# Redesigning a minibinder for an HU family protein

The target is an HU family DNA-binding protein from Sphingomonadales.

Target sequence: MNKNDLISAVADSSGLTRSDATKAVEGVFEAITGSLKKGDEVRLVGFGTFSVAKRKASTGRNPRTGEPMEIKASSQPKFKAGKGLKDAVN

Starting binder sequence: QSEFMMIFAAAALRRIVEIAREEEEGEEEEEDYDEETKKFFRNVAKDYDRMAKEDGGNPALLKLARAIKRRFQ

In silico complex, binder last:
């Protein structure tokens, strides 16, 4: 499912125009990303928790050459399904 | 990954649409929301209010924001 599919599903289920559904979808994305940028977890009870694992910049070894190399800081989104979602798919 | 964000957003939007319908129909729905879920939806309502103001007072977004606030205040 992509963003356009989600927008269409929202428009269909809510009766919103596609333009308004687009804005509704974007607002949810902004709420999610805004919270994650602050280091907060985003939780939807009955569904799951979305969070970010951060890796600090460090120095490692190039596995091909063995030479020191910089490992850049990175952020990795993580999702953990809640009980309700696990039950629904089992 | 962006796939997980999409799935989470889809679940949140489904709930928002349900809340808007329930508030419009005057239905009383009791759910146990934890504080993090309440905080998330309150943030969504703030985004909808801001976006509506930017869009000349978009009535659809104002309606959604109002419904969310009533449920999660």
């Amino acid at each position: 499912m992509n963003k356009n599919d989600l927008i269409s599903a929202v428009a269909d289920s809510s009766g919103l125009t596609r333009s308004d559904a687009t804005k509704a979808v974007e607002g949810v994305f902004e709420a999610i990303t805004g919270s994650l940028k602050k280091g907060d977890e985003v939780r939807l009870v009955g569904f799951g928790t979305f969070s970010v694992a951060k890796r600090k910049a460090s120095t490692g070894r190039n596995p091909r050459t063995g030479e020191p190399m910089e490992i850049k800081a990175s952020s990795q989104p993580k999702f953990k399904a809640g009980k309700g979602l696990k039950d629904a798919v089992n | 990954q962006s796939e997980f964000m999409m799935i989470f957003a889809a679940a949140a939007l489904r709930r928002i649409v349900e809340i808007a319908r329930e508030e419009e129909e005057g239905e009383e729905e009791e759910e146990d929301y934890d504080e993090e879920t309440k905080k998330f939806f309150r943030n969504v309502a703030k985004d909808y209010d801001r976006m509506a103001k930017e869009d000349g007072g978009n009535p659809a977004l104002l309606k959604l924001a109002r419904a969310i606030k009533r449920r999660f205040q």

Every structure and outcome here is a computed prediction, and none comes from a binding measurement.

## 1. F8W, A11Q, A12F and V44A

In binder helix 1, F8 sits among target I32, V42, R43, L44, F47 and F50, A11 touches F47, and A12 grazes V28 and L44. Binder V44, in helix 2, rests on target V28. The mutant ranks far lower than the starting design, which remains the current lead.

W8 reaches target G48, T49 and F79 but leaves I32, while Q11 and F12 both meet L44. A44 loses target V28. Crowding around target L44 and a gap over V28 may both contribute.

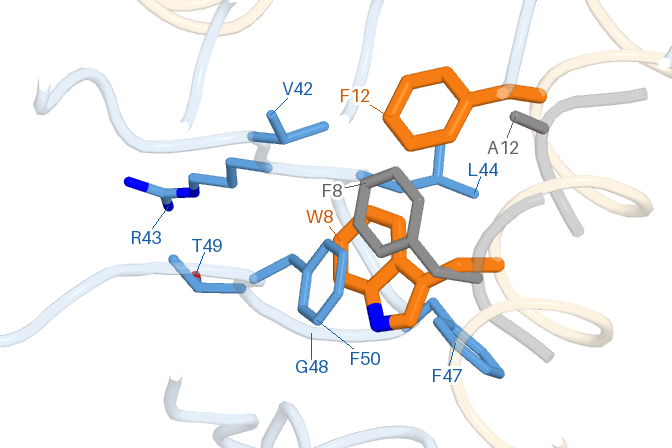
F8W and A12F near target L44, F47 and F50, with old side chains gray, new ones orange and target residues blue. Throughout, dashed lines are the polar contacts of just the one model drawn; the text goes by what most predictions agree on, which may be fewer bonds.

## 2. I7M, E36K, F41L and L61E

Binder I7, E36, F41 and L61 lie against target F47, R43, L44 and K23, respectively. In silico, this mutant underperforms the current lead by a wide margin.

It cannot be placed reliably on the target, so its contacts are unknown. Repulsion between the new lysine and target R43 is one possible cause.

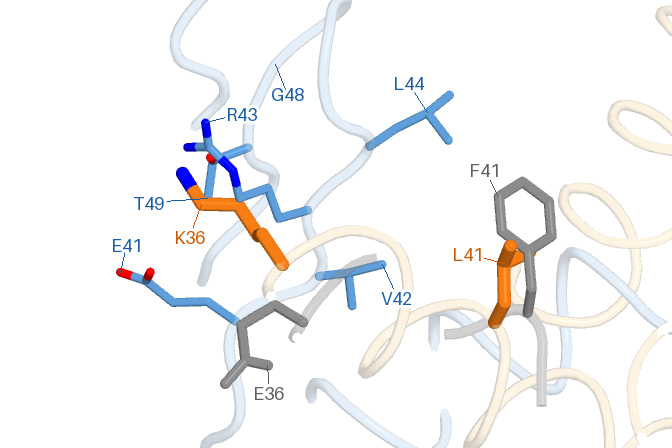
E36K and F41L near target R43 and L44, with the mutant overlaid on the earlier pose.

## 3. N43Q and Y48F

In binder helix 2, N43 only brushes target A31 and S35. Binder Y48 covers target A24 and G27 and hydrogen-bonds to the A24 backbone. The mutant ranks about level with the current lead and is not kept.

Q43 settles against target A31, and F48 preserves the ring contacts without the hydrogen bond, suggesting that the hydroxyl is dispensable.

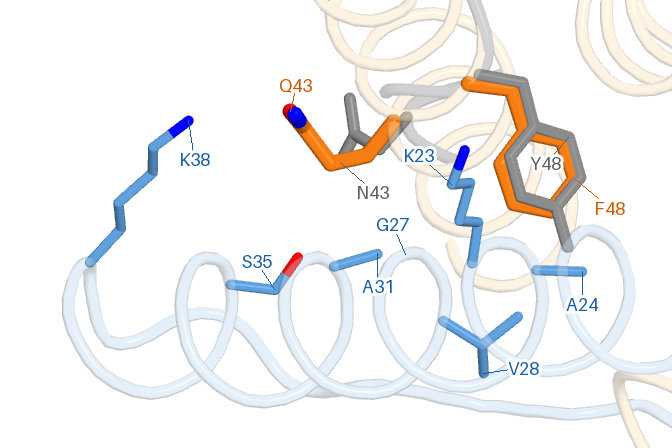
Y48F and N43Q beside target A24, G27, A31 and S35.

## 4. A10L and L13V

Binder A10 skims target M1 and L6, while L13 fills a hydrophobic patch formed by target L6, V10, A24, V25 and V28. By the score, the pair makes no real difference, and the current lead stays.

V13 gives up target L6, but L10 now reaches it, along with A9. One substitution may compensate for the other.

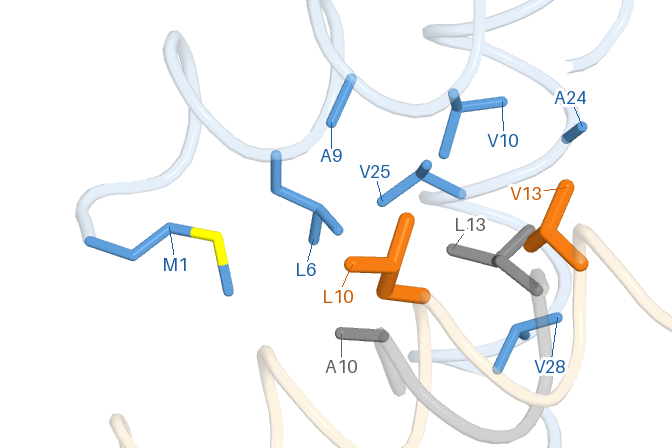
L13V and A10L near target L6, V10, V25 and V28.

## 5. M5H, K39A and D47Q

Binder M5 contacts target I32 and F50, and K39 forms a salt bridge with target D40. Binder D47 touches target G27 and hydrogen-bonds to the A31 backbone, close to the like charge of E30. The mutant performs much like the current lead in silico and is set aside.

H5 lies against target F29 and F50. Q47 removes the charge repulsion, but both the D40 salt bridge and one between binder R50 and target E30 disappear. Gains and losses may cancel.

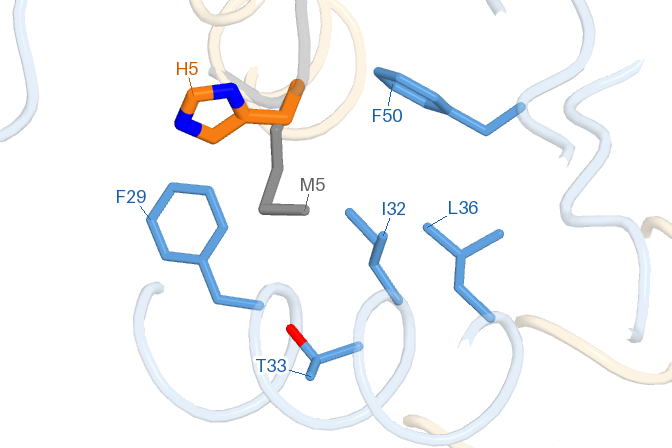
M5H among target F29, I32 and F50.

## 6. D34F, Y48H and L61D

Binder D34, in a loop, forms a salt bridge with target R43. Binder Y48 lies over target A24 and G27, and L61, in helix 3, leans on target K23. The result is far inferior by the score, leaving the current lead in place.

No dependable binding pose emerges. Losing the salt bridge could matter, as could making two hydrophobic contacts more polar.

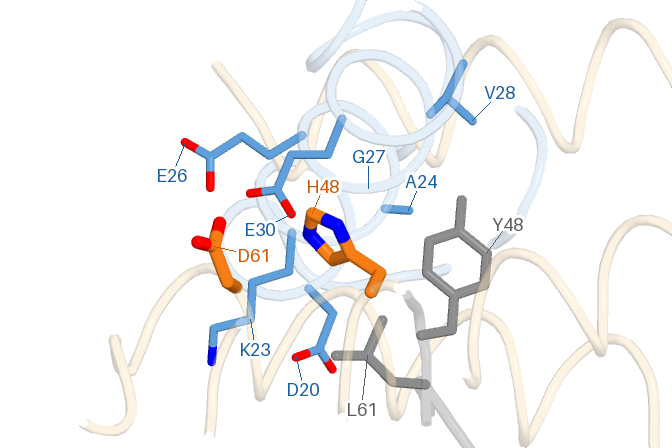
Y48H and L61D near target K23, A24 and G27, with the mutant superimposed on the earlier pose.

## 7. F4W and E36L

Binder F4, early in helix 1, meets target F50 and F79, while E36 lies along target R43. This mutant ranks higher and becomes the current lead, carrying both substitutions forward.

W4 retains the aromatic contacts and extends to target L85, and L36 stays against R43. The larger ring probably covers more hydrophobic surface, and leucine may suit the nonpolar stem of the arginine. Their contributions cannot be separated.

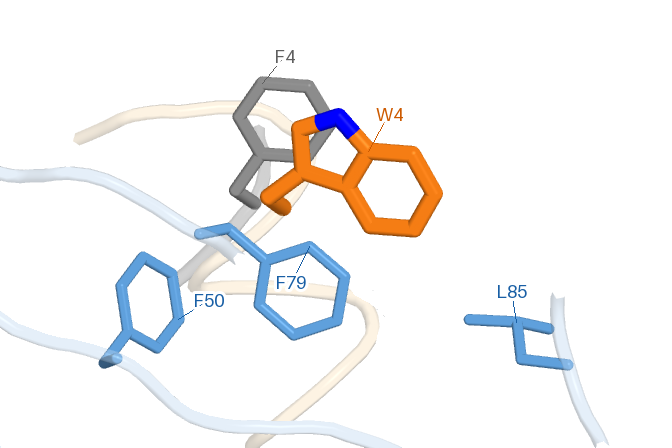
F4W beside target F50, F79 and L85.

## 8. F40M and N58R

Binder F40, in helix 2, nestles against target A31, I32 and V42. In a binder loop, N58 hydrogen-bonds to target D20. The ranking is essentially unchanged, so neither substitution is adopted.

M40 keeps target V42 and trades A31 and I32 for L44. R58 bonds to target S19 and forms a salt bridge with D20, but it approaches the positive K23, which loses its salt bridge to binder D55. The charge interactions seem to be reshuffled without net benefit.

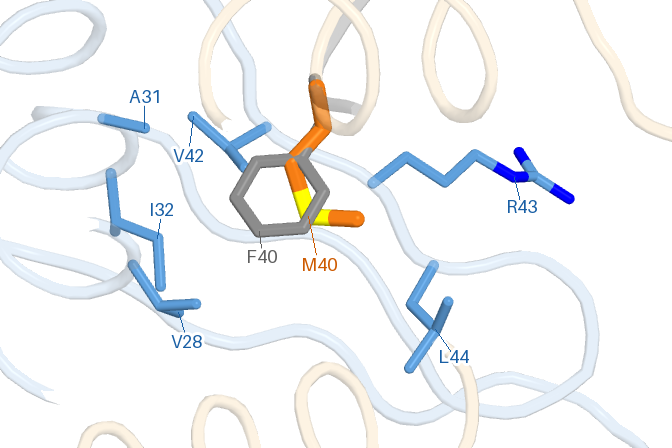
F40M among target A31, I32, V42 and L44.

## 9. W4F, T37V and A60N

Binder W4 touches target F50, F79 and L85, and A60 touches target D20. Binder T37, in helix 2, hydrogen-bonds to the backbone of target R43 and V45. Together, the substitutions rank far lower than the current lead and are discarded.

The mutant's position on the target is uncertain. The starting design docks with F4, so that reversal alone is an unlikely explanation. T37V is a stronger suspect, because valine resembles threonine in shape but lacks its hydrogen-bonding hydroxyl. A60N may also contribute.

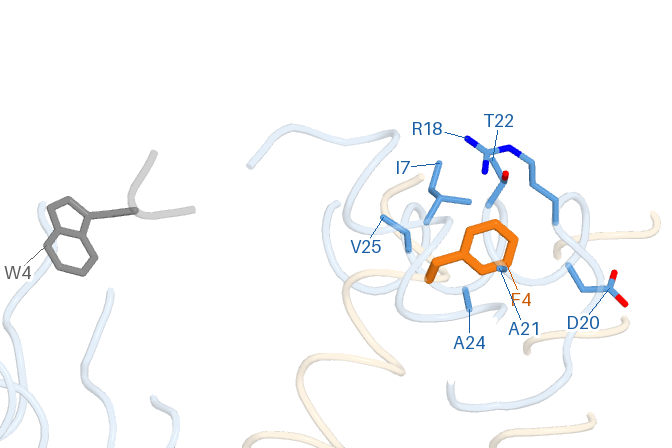
W4F in the mutant overlaid on the earlier pose, with target I7, R18, D20 and A24 among the residues drawn.

## 10. I7A, E28Y, V44I and D47N

Binder I7 touches target F47, loop residue E28 has no lasting target contact, and V44 meets target V28 and A31. Binder D47 hydrogen-bonds to the target A31 backbone near E30. The mutant outperforms the current lead in silico and replaces it, with all four substitutions.

N47 hydrogen-bonds to the target G27 backbone, and I44 rests on V28. A7 only grazes target F47, and Y28 makes no stable contact. Relief of the repulsion with target E30 may help, although mutant 5 also removes that charge without a net gain. A closer fit from isoleucine is another possibility.

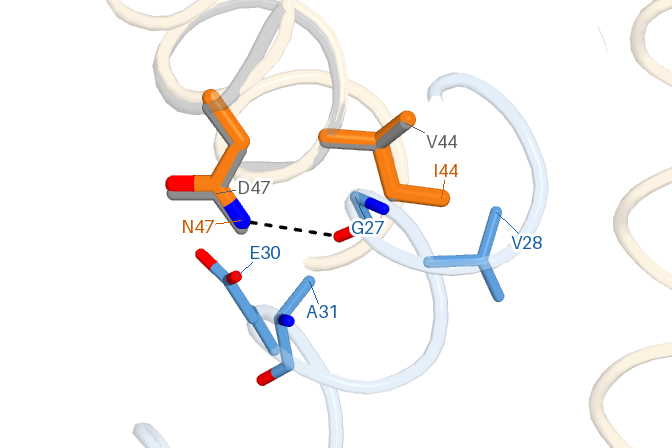
D47N and V44I beside target G27, V28, E30 and A31.

## 11. M6V, F8D, L36E and L64F

Binder M6 spans target M1, N2, K3, L6 and F29, and F8 occupies the pocket lined by target I32, V42, L44, F47 and F50. Binder L36 touches target R43, while L64 brushes target L16 and A24. By the score, the mutant is greatly inferior, and it is dropped.

The pose shifts. D8 retains only target L44 from the pocket and bonds to the V45 backbone, V6 reaches only M1 and N2, and E36 loses R43. F64 sits more firmly on target L16 and A24. Replacing a buried ring with a charge probably costs the most.

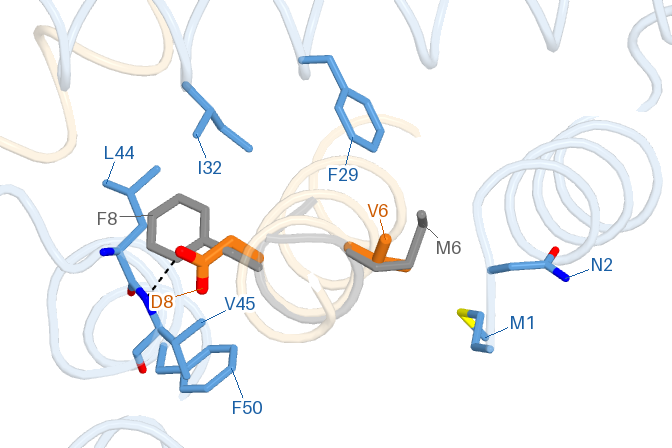
F8D and M6V near target M1, N2, L44 and V45, with the old binder superimposed on the new pose.

## 12. M5Y, M6S, A9L and F40V

Binder M5, M6 and A9 all touch target F29. M5 also meets target I32 and F50, M6 covers the target's N-terminus, and F40 contacts target A31, I32 and V42. The current lead stays, as the mutant ranks much lower.

Y5 keeps the methionine's contacts and adds a hydrogen bond to target T33, and L9 still meets F29. However, S6 hardly reaches target M1, and V40 retains only V42. Shortening these two side chains likely leaves hydrophobic surface uncovered.

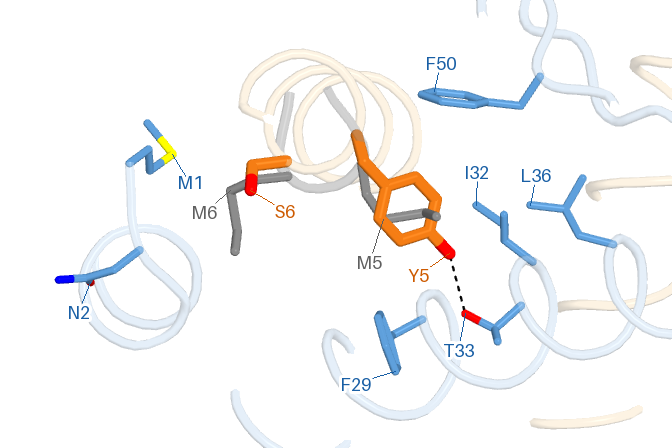
M5Y and M6S near target M1, F29, I32 and T33.

## 13. Q1S, A11V and L13M

Binder Q1 has no persistent target contact, A11 touches target F47, and L13 lies on target L6, V10, A24, V25 and V28. The mutant is superior by the score, and all three substitutions pass into the current lead.

V11 now touches both target L44 and F47. M13 keeps its patch apart from target L6, and S1 skims F50 and P77. A modest addition of nonpolar bulk at position 11 plausibly improves the fit, though no substitution is tested alone.

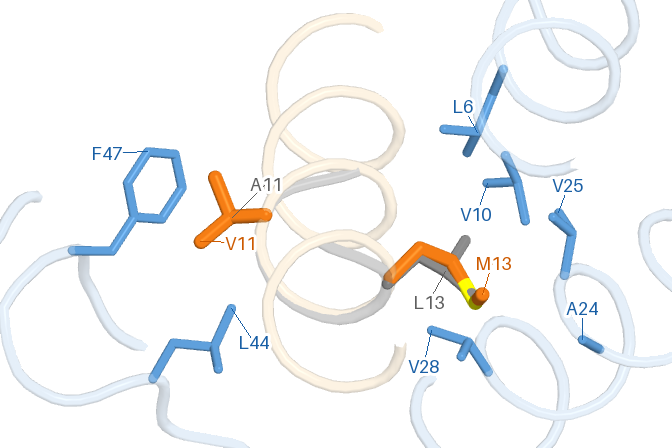
L13M and A11V with target V10, V25, V28, L44 and F47.

## 14. F8Y and L61I

Binder F8 fills its pocket, which here includes target F79, and L61 contacts target K23 and A24. This pair underperforms heavily in silico and is not kept.

Y8 retains the pocket contacts and adds hydrogen bonds to the backbone of target V42, R43, L44 and G48. I61 gains target D20. These contacts do not explain the drop. Burying a hydroxyl may cost more than its bonds repay, or the β-branched isoleucine may disturb binder helix 3.

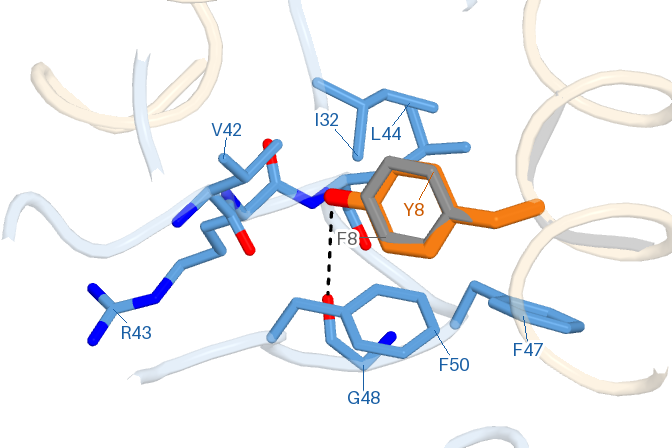
F8Y among target V42, R43, L44, F47 and G48.

## 15. F40Y and Y48F

Binder F40 touches target A31, I32, V42 and L44, while Y48 lies on target A24 and bonds to its backbone. The mutant ranks roughly even with the current lead, which is retained.

Y40 keeps its contacts and adds a hydrogen bond to the target V28 backbone. F48 covers target A24 and G27. As in mutant 3, the ring at position 48 appears sufficient without its hydroxyl.

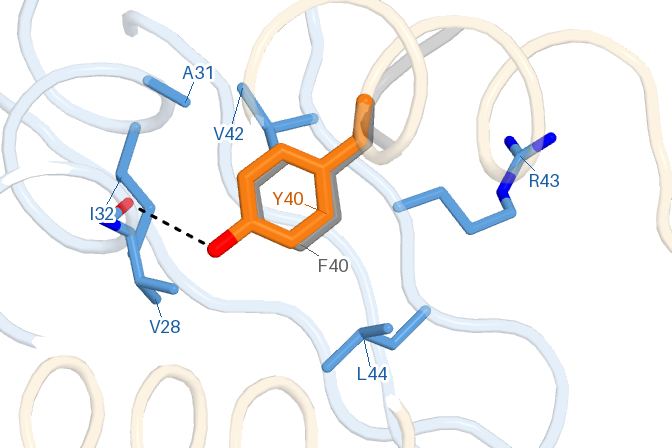
F40Y beside target V28, A31, I32, V42 and L44.

## 16. M5I and L36D

Binder M5 reaches target F29, I32 and F50, and L36 rests against target R43. The mutant ranks lower than the current lead, and both substitutions are left behind.

I5 loses target I32, while D36 touches R43 without forming a salt bridge. H5 also loses I32 in mutant 5 with no net penalty, so the loss of leucine's nonpolar contact may be the likelier cause.

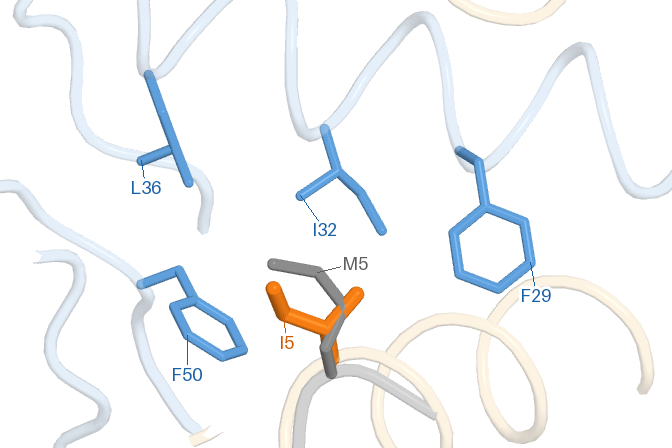
M5I near target F29, I32 and F50.

## What this target wants from a binder

The best design is mutant 13, which ranks far higher than the start and has a confidently predicted interface. It carries Q1S, F4W, I7A, A11V, L13M, E28Y, E36L, V44I and D47N.

Final binder sequence: SSEWMMAFAAVAMRRIVEIAREEEEGEYEEEDYDELTKKFFRNIAKNYDRMAKEDGGNPALLKLARAIKRRFQ

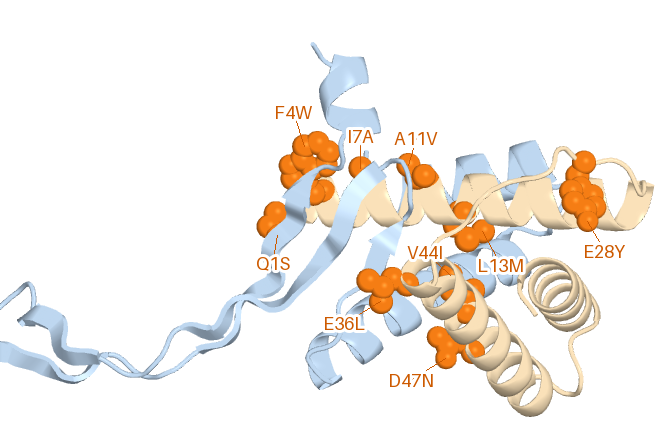
The final complex, with the target pale blue, the binder pale orange and side chains that differ from the start shown as orange spheres.

The predictions favor a largely hydrophobic interface carried by binder helices 1 and 2, though every substitution is judged in combination with others. In helix 1, they favor phenylalanine at position 8, in the pocket around target L44, F47 and F50. Around it, they favor tryptophan at 4, long, flexible methionines at 5 and 6, a small nonpolar residue such as valine at 11, and an aliphatic side chain such as methionine at 13.

In helix 2, the favored residues are leucine at 36 against target R43, threonine at 37 to bond with the target backbone, and isoleucine at 44 over target V28. Position 40 suits a large hydrophobic side chain, 47 a neutral amide near target E30, and 48 either tyrosine or phenylalanine. In helix 3, leucine at 61 is best retained, since every mutant that replaces it ranks far lower.

The predictions argue against enlarging F8 or making it polar, shortening M6, shrinking positions 40 and 44 to valine and alanine respectively, removing the T37 hydroxyl, or putting a charge at 36. Extra hydrogen bonds and salt bridges are not enough on their own to raise a design's rank.